# Antibody Fv changes against a Deinococcus DUF4115 protein

The target was a DUF4115 domain-containing protein from Deinococcus, possibly a single domain of it. Its site consisted of strands and adjoining loops.

Target sequence: MTIRFAGQSWVRVTDREGQVLYEGVPPVGSVVKYPPGVSVRAGNAGAVQVRVGGGPEQAMGGAGQVVTRQY

Starting Fv: VH: QVQLVQSGAEVKKPGASVKVSCKASGYTFTTKAINWVRQATGQGLEWMGGMVPLFDFAGYAQKFQGRVTMTTNTAISTAYMELSSLRSEDTAVYYCVRLNYYDGGYGYSASLDPWGQGTLVTVSS VL: QSVLTQPPSASGTPGQRVTISCSGSSSNILSDYVSWYQQLPGTAPKLLIYSNNKRPSGVPDRFSGSKSGTSASLAIGGLQSEDEADYYCAARDKGSSLYTVFGGGTRLTVL

The two are predicted to dock like this:
């Protein structure tokens, strides 16, 4: 899966075992890849764009929305 | 125990460059950002810039833009700050410090902890 | 000139309560959280307060922080001789994730 940070958001990325892979505020415009099965919490879900496999890129939620999703 | 251990004191002439290292231990280096802060003798704290190792991204204070470079070597958990075109007013103690963020929902807070022990850079002719 | 304004000095006697003010603006303290740092003579700064009013492990509960509008305050109750140090407030500025602005520092003397 691929995460693109289109705007500023605090995020925490956690693997299936509960290990934190990243916790912070990614640079705007940055892209990161994770294996399937991560959990992502975003403080500004509209700014966080996720692509799973060959699927479409989708926002985690609305602007300013606090969202946690399992991927 | 999280520690940041910096390279030793340096004496430089005007116009030279200095590169300070900061070795991190006790946490996974790529999970957190590093800031660089300096303090001239008897003066306050001045933010120079920050480095986000996971994304190989640095942001600099406008005052230092063009003569500061912040880099990392993630294989050895080490951050570097290089300041070029040194002047006498660059004489200061240079600190690396870990930048922490705390979940506040939409809002987030930050803190600087821990600090390295500091590196004195003296610029004199 | 520091972005955040602190009194340059403060003093008290053992056992007293002292406060140190920190004045900022809408681009920093109003919209963001405040942290405080203690710097003992000849040492690196140490985190004292984060998120306006939270203490990290190992900081005595006689240290407390507060924020109101564009201002913040550090209070030190039960003042002790080891509290003699420089104190700095800090906040992020202009919505930046990386940029930290500091107060000019307050030299606390325990008389």
């Amino acid at each position: 899966m691929t995460i693109r940070f289109a705007g500023q958001s605090w995020v925490r990325v956690t693997d299936r075992e509960g290990q934190v892979l990243y916790e912070g505020v990614p640079p705007v415009g940055s892209v990161v890849k994770y294996p399937p099965g991560v959990s992502v919490r975003a403080g500004n879900a509209g700014a966080v764009q996720v692509r799973v496999g060959g699927g479409p890129e989708q926002a985690m939620g609305g602007a300013g929305q606090v969202v946690t999703r399992q991927y | 125990q999280v520690q940041l251990v910096q390279s030793g004191a340096e004496v430089k002439k005007p116009g030279a460059s200095v590169k300070v290292s900061c070795k991190a231990s006790g946490y996974t280096f790529t999970t957190k950002a590093i800031n660089w802060v300096r303090q001239a003798t008897g003066q306050g704290l001045e933010w120079m810039g920050g480095m986000v190792p996971l994304f190989d991204f640095a942001g600099y204070a406008q005052k230092f833009q063009g003569r500061v470079t912040m880099t990392t070597n993630t294989a050895i958990s080490t951050a570097y700050m290089e300041l070029s075109s040194l002047r006498s007013e660059d004489t200061a103690v240079y600190y690396c410090v870990r930048l922490n963020y705390y979940d506040g929902g939409y809002g987030y807070s930050a803190s600087l902890d821990p600090w390295g022990q500091g590196t004195l850079v003296t610029v004199s002719s | 000139q520091s972005v955040l304004t602190q009194p340059p000095s403060a003093s008290g006697t053992p056992g007293q309560r002292v406060t140190i003010s920190c004045s900022g603006s809408s681009s920093n303290i109003l919209s963001d959280y405040v942290s405080w740092y203690q710097q003992l003579p000849g040492t690196a700064p140490k985190l004292l307060i984060y998120s306006n009013n939270k203490r990290p492990s190992g900081v005595p509960d006689r240290f407390s922080g507060s924020k109101s509008g564009t201002s913040a305050s550090l209070a030190i109750g039960g003042l002790q001789s080891e509290d003699e140090a420089d104190y700095y407030c800090a906040a992020r500025d202009k919505g930046s994730s990386l940029y930290t602005v500091f107060g000019g520092g307050t030299r606390l003397t325990v008389l």

Numbering is sequential along each chain. Nothing was measured in a lab: every structure and every effect was a computational prediction.

At the start, heavy-chain F55 in CDR-H2 lay against target F5, Y22, P26, P27, S30 and V32. CDR-H3 covered target W10 and V25 and reached R41, while the light chain met target Q8 and V25.

## Heavy-chain F29→L and K32→Y

Neither CDR-H1 residue had a steady target contact. The double change severely compromised predicted affinity. The mutant could not be placed confidently, so contacts offered no explanation.

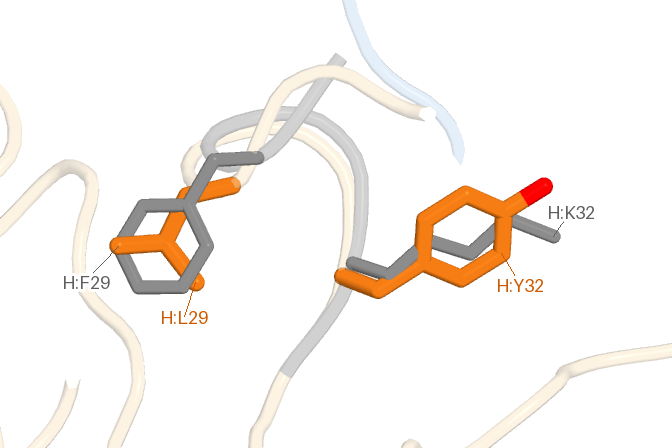
Heavy-chain K32→Y and F29→L on the earlier pose, with old side chains gray and new ones orange; target residues, otherwise blue, are too distant to appear. Only one of the repeated predictions is pictured each time, with dashes for its possible hydrogen bonds; the text counts only contacts that most of the models share.

## Heavy-chain F29→L and Y106→D

F29 made no lasting contact, while Y106 in CDR-H3 rested on target N44 and G64. Due to these changes, the modelled interaction was reinforced, and both were carried forward. L29 still lacked a partner, and D106 only grazed target V66. A small polar residue may have suited this loop edge better than a ring, but neither change was tested alone.

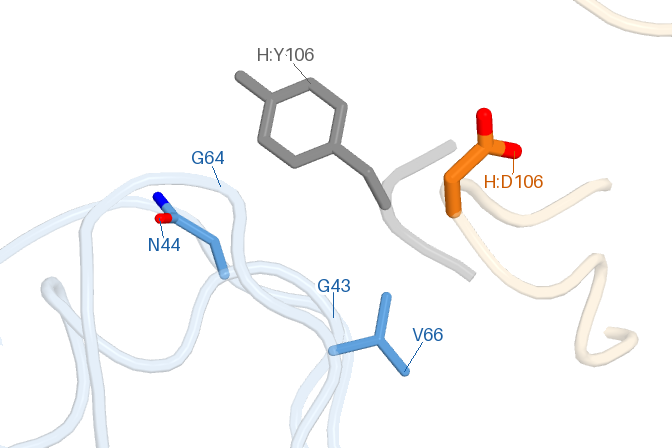
Heavy-chain Y106→D with target G43, N44, G64 and V66.

## Heavy-chain L54→K and Y101→F

L54 in CDR-H2 touched target Y22, and Y101 in CDR-H3 lay across target W10, G24 and V25. The predicted effect was strongly unfavorable for binding. Both replacements kept those contacts, and F101 added target E23, leaving the loss unexplained. A charge beside the aromatic patch or the missing hydroxyl may have been costly.

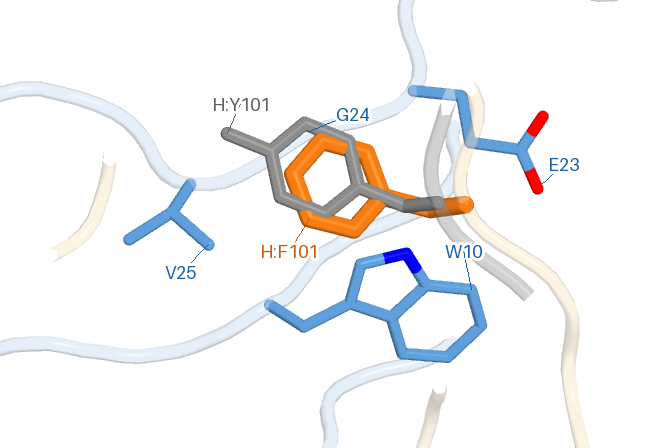
Heavy-chain Y101→F with target W10, E23, G24 and V25.

## Heavy-chain Y101→P and D103→N

Y101 and its CDR-H3 neighbor D103 both touched target W10, and D103 formed a salt bridge with target R41. With these changes, predicted affinity fell steeply. P101 reached only target E23, and N103 held no steady contact. Losing the ring and the charge probably weakened the loop's hold, and proline may have distorted its backbone.

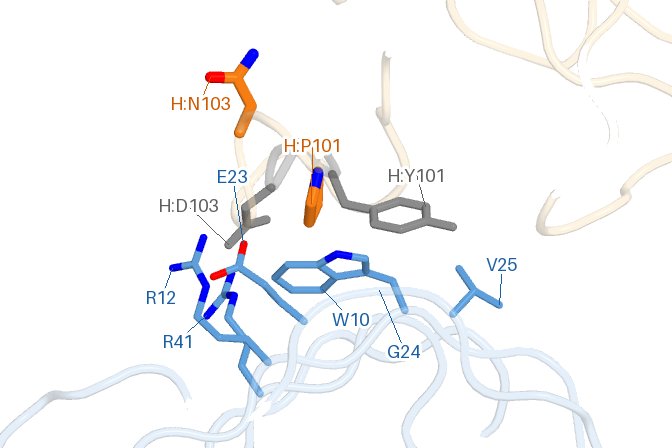
Heavy-chain Y101→P and D103→N with target W10, E23, G24, V25 and R41.

## Heavy-chain T31→A and Y108→T

T31 in CDR-H1 touched target L21 and shared a backbone-to-backbone hydrogen bond with target E23. Y108 in CDR-H3 leaned on target W10 and V25. The pair boosted predicted affinity, and this mutant became the best design so far.

A31 kept the backbone bond, while T108 had no steady partner. Heavy-chain G105 gained a backbone hydrogen bond to target R41, and heavy-chain D106 settled against target V66. Heavy-chain D103 lost its contacts, and Y101 left target V25. Smaller side chains may have let the loops seat differently, though the credit could not be divided.

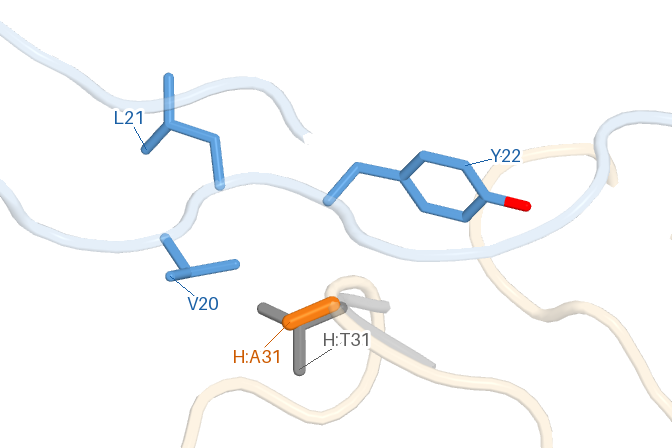
Heavy-chain T31→A with target V20, L21 and Y22.

## Heavy-chain K32→Y and T108→Y

K32 now formed a salt bridge with target E23, while T108 was unengaged. The changes greatly undermined the modelled interaction. Y32 lay against target E23 and hydrogen-bonded to it, and Y108 met target W10. The pose shifted, separating heavy-chain V52, G105 and D106 from target Y22, R41 and V66, respectively. A neutral ring was probably a poor substitute for lysine beside glutamate.

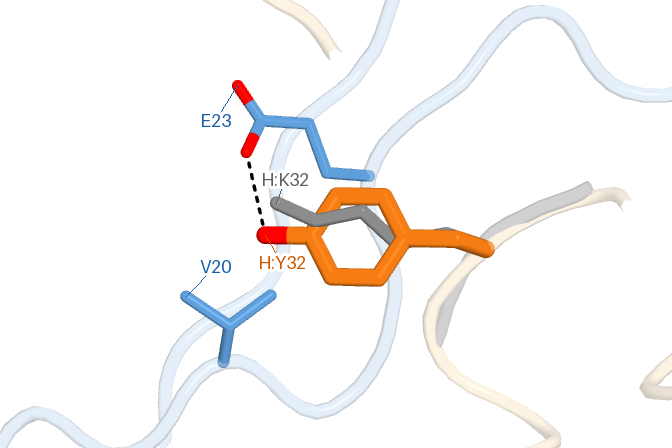
Heavy-chain K32→Y with target V20 and E23.

## Heavy-chain G104→N and T108→Y

Neither CDR-H3 residue touched the target consistently. The computed effect was unfavorable for binding. N104 found no partner, but Y108 hydrogen-bonded to target Q8 and covered W10 and V25. Heavy-chain D103 regained its salt bridge, while G105 and D106 lost their contacts. The loop appeared to revert to its earlier, less favored arrangement.

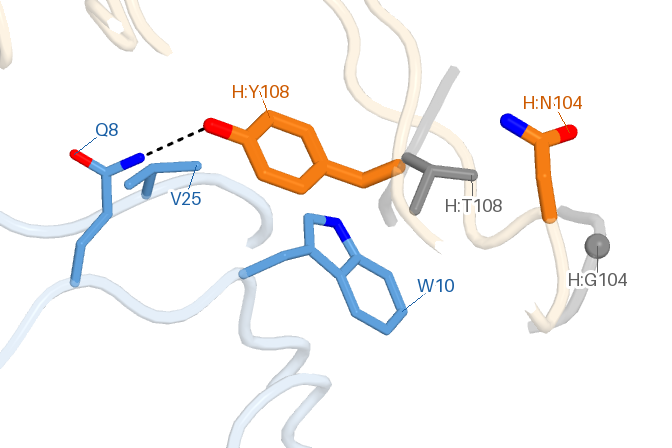
Heavy-chain T108→Y and G104→N with target Q8, W10 and V25.

## Heavy-chain A31→T and G104→N

A31 held the backbone bond to target E23, and G104 had no stable contact. With this pair, predicted affinity fell. T31 kept the bond and touched target L21 again, and N104 stayed unengaged. Heavy-chain D103 recovered its salt bridge, but heavy-chain K32 and Y101 lost target E23, and V52 lost target Y22. Extra bulk at 31 or reduced flexibility at 104 could have been responsible.

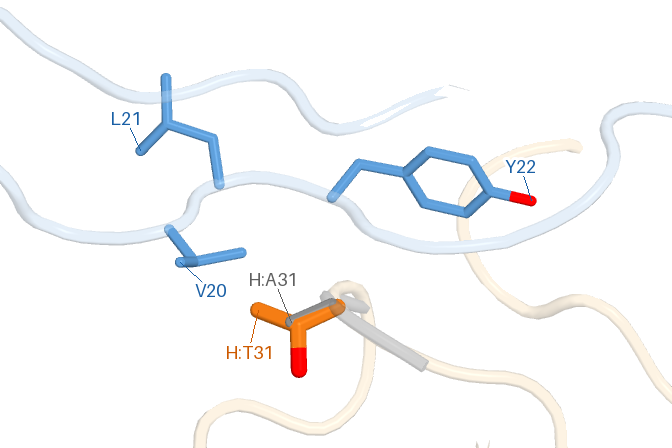
Heavy-chain A31→T with target V20, L21 and Y22.

## Heavy-chain Y101→L and D103→P

Y101 rested on target W10, E23 and G24, while D103 had no steady partner in the best design so far. The changes sharply compromised predicted affinity. No reliable pose emerged. Leucine may have fitted poorly where a flat ring had been, or proline may have strained the loop.

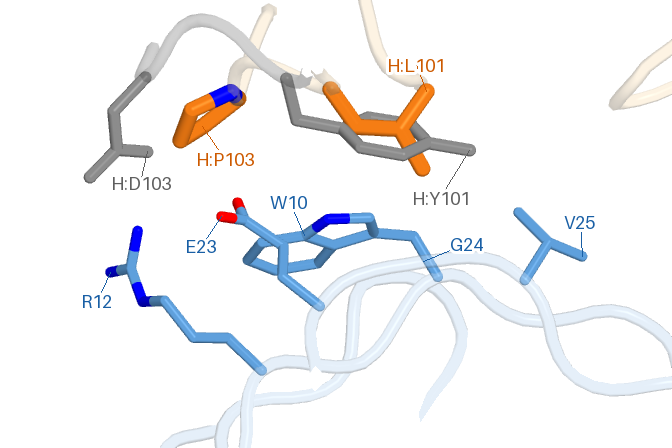
Heavy-chain Y101→L and D103→P on the earlier pose, with target W10, R12, E23, G24 and V25.

## Heavy-chain K32→Y and light-chain D32→N

Heavy-chain K32 paired with target E23, whereas light-chain D32 in CDR-L1 made no lasting contact. Due to these changes, the predicted interaction was badly undermined. The mutant's placement was uncertain. Suspicion fell on the tyrosine, but a lost salt bridge was probably not the whole explanation, since a K32→Y mutant had also fared poorly before that bridge appeared.

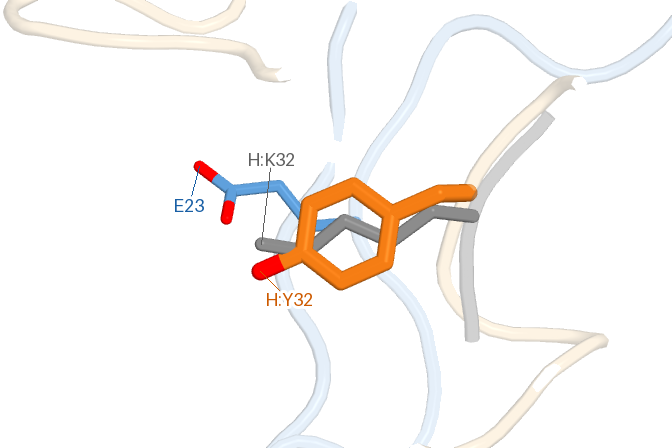
Heavy-chain K32→Y on the earlier pose, with target E23.

## Heavy-chain F57→I and Y101→T

F57 in CDR-H2 sat on target P27, and Y101 spanned target W10, E23 and G24. The expected effect on binding was highly unfavorable. I57 still met target P27, while T101 hydrogen-bonded to target W10 and touched G24. Heavy-chain D103 regained its contacts, V52 and G105 lost theirs, and D106 traded target V66 for a backbone bond to Q8. New polar contacts apparently could not make up for the lost rings.

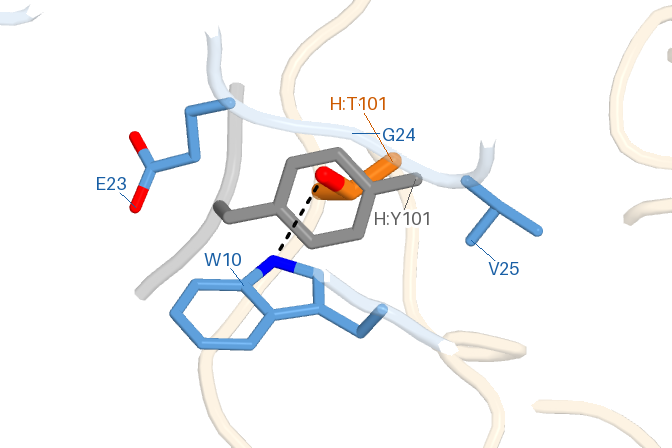
Heavy-chain Y101→T with target W10, E23, G24 and V25.

## Heavy-chain A31→I and G105→S

Both residues bonded through their backbones, A31 to target E23 and G105 to target R41. With these changes, computed affinity fell far below that of the best design so far. I31 kept its bond and added target V20 and Y22, but S105 lost R41, and heavy-chain V52 and D106 also disengaged. Either position may have needed to stay small for the loops to seat well.

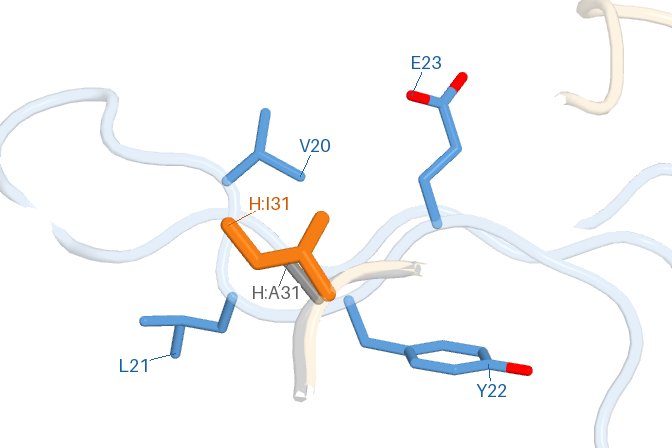
Heavy-chain A31→I with target V20, L21, Y22 and E23.

## Heavy-chain F55→N and Y101→F

F55 covered the largely hydrophobic patch around target F5, Y22 and P26, and Y101 touched target W10, E23 and G24. The pair heavily compromised predicted affinity. N55 retained only target P27 and a hydrogen bond to S30, whereas F101 kept its contacts and added target V25. Uncovering the patch was a likely cost, although Y101→F had also featured in an earlier large loss.

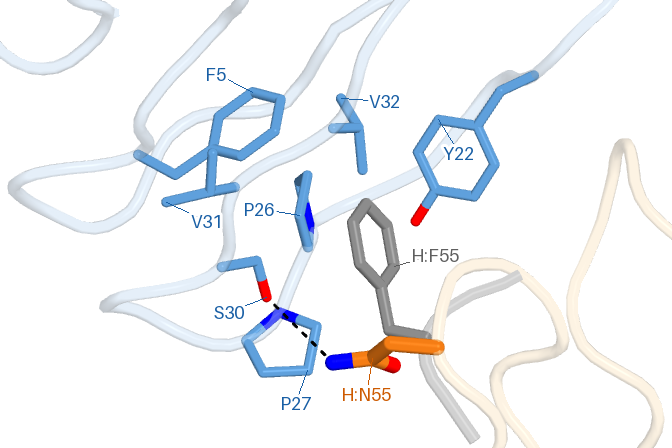
Heavy-chain F55→N with target F5, Y22, P26, P27, S30 and V32.

## Heavy-chain Y101→K and D106→E

Y101 lay on the surface around target W10, and D106 touched target V66. Due to these changes, the modelled interaction was severely undermined. There was no dependable pose to inspect. A flexible, charged lysine plausibly failed to replace the ring, and the longer acid's role remained unknown.

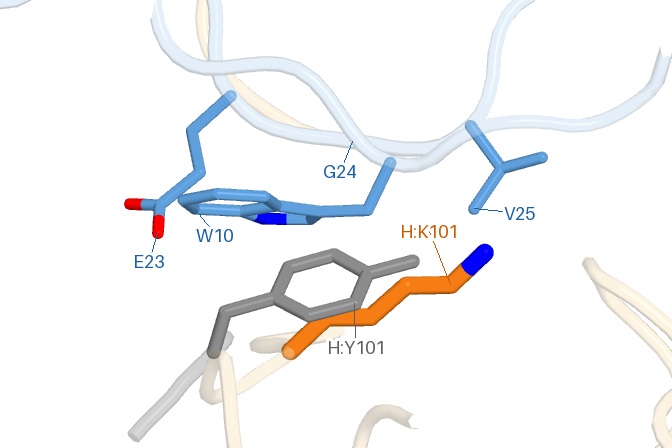
Heavy-chain Y101→K on the earlier pose, with target W10, E23, G24 and V25.

## Heavy-chain Y101→I and D106→G

Y101 again started against target W10, E23 and G24, and D106 against target V66. The predicted effect was very unfavorable for binding. This mutant also had no trustworthy placement. Hydrophobicity alone may have been insufficient at 101, though glycine could also have loosened the loop.

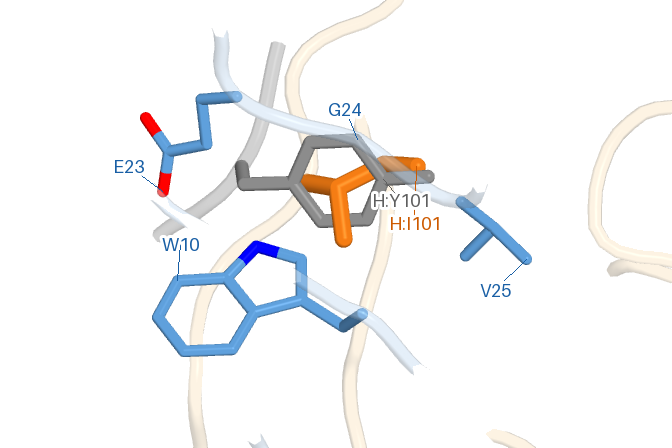
Heavy-chain Y101→I on the earlier pose, with target W10, E23, G24 and V25.

## The final design and the target's preferences

The overall best design carried heavy-chain F29→L, T31→A, Y106→D and Y108→T. Its interface was modelled with confidence, and its predicted binding was far better than at the start.

Final Fv: VH: QVQLVQSGAEVKKPGASVKVSCKASGYTLTAKAINWVRQATGQGLEWMGGMVPLFDFAGYAQKFQGRVTMTTNTAISTAYMELSSLRSEDTAVYYCVRLNYYDGGDGTSASLDPWGQGTLVTVSS VL: QSVLTQPPSASGTPGQRVTISCSGSSSNILSDYVSWYQQLPGTAPKLLIYSNNKRPSGVPDRFSGSKSGTSASLAIGGLQSEDEADYYCAARDKGSSLYTVFGGGTRLTVL

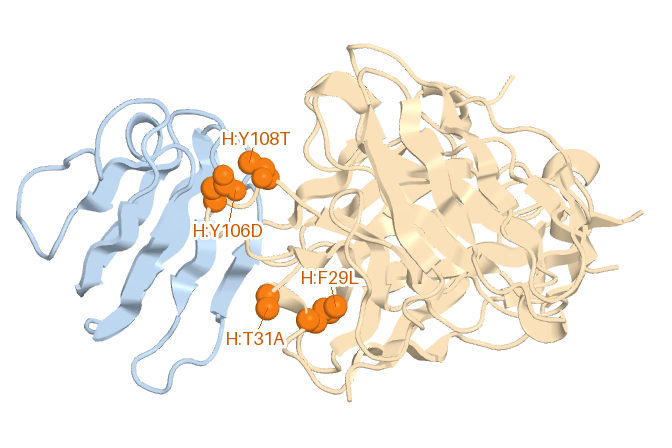
The final complex, with the target pale blue, the binder pale orange and changed side chains as orange spheres.

The predictions favored an interface built on two heavy-chain aromatics: F55 on the hydrophobic patch, flanked by nonpolar V52, L54 and F57, and Y101 against target W10, E23 and G24. At target E23, they favored a backbone bond from a small heavy-chain A31 and a salt bridge from a positive K32. In CDR-H3, they preferred glycines at 104 and 105, the latter bonding to target R41, with compact D106 beside target V66 and threonine at 108. Light-chain G95 and S97, never varied, met target Q8 and V25.

The predictions disfavored mutants with tyrosine at heavy-chain 32, lysine at 54, asparagine at 55, larger residues at 31, 104, 105 or 108, or any tested replacement of Y101, even phenylalanine. Because changes always came in pairs, these preferences remained inferences. Extra contacts were a poor guide: the salt bridge from heavy-chain D103 to target R41 returned repeatedly in mutants predicted to bind less well.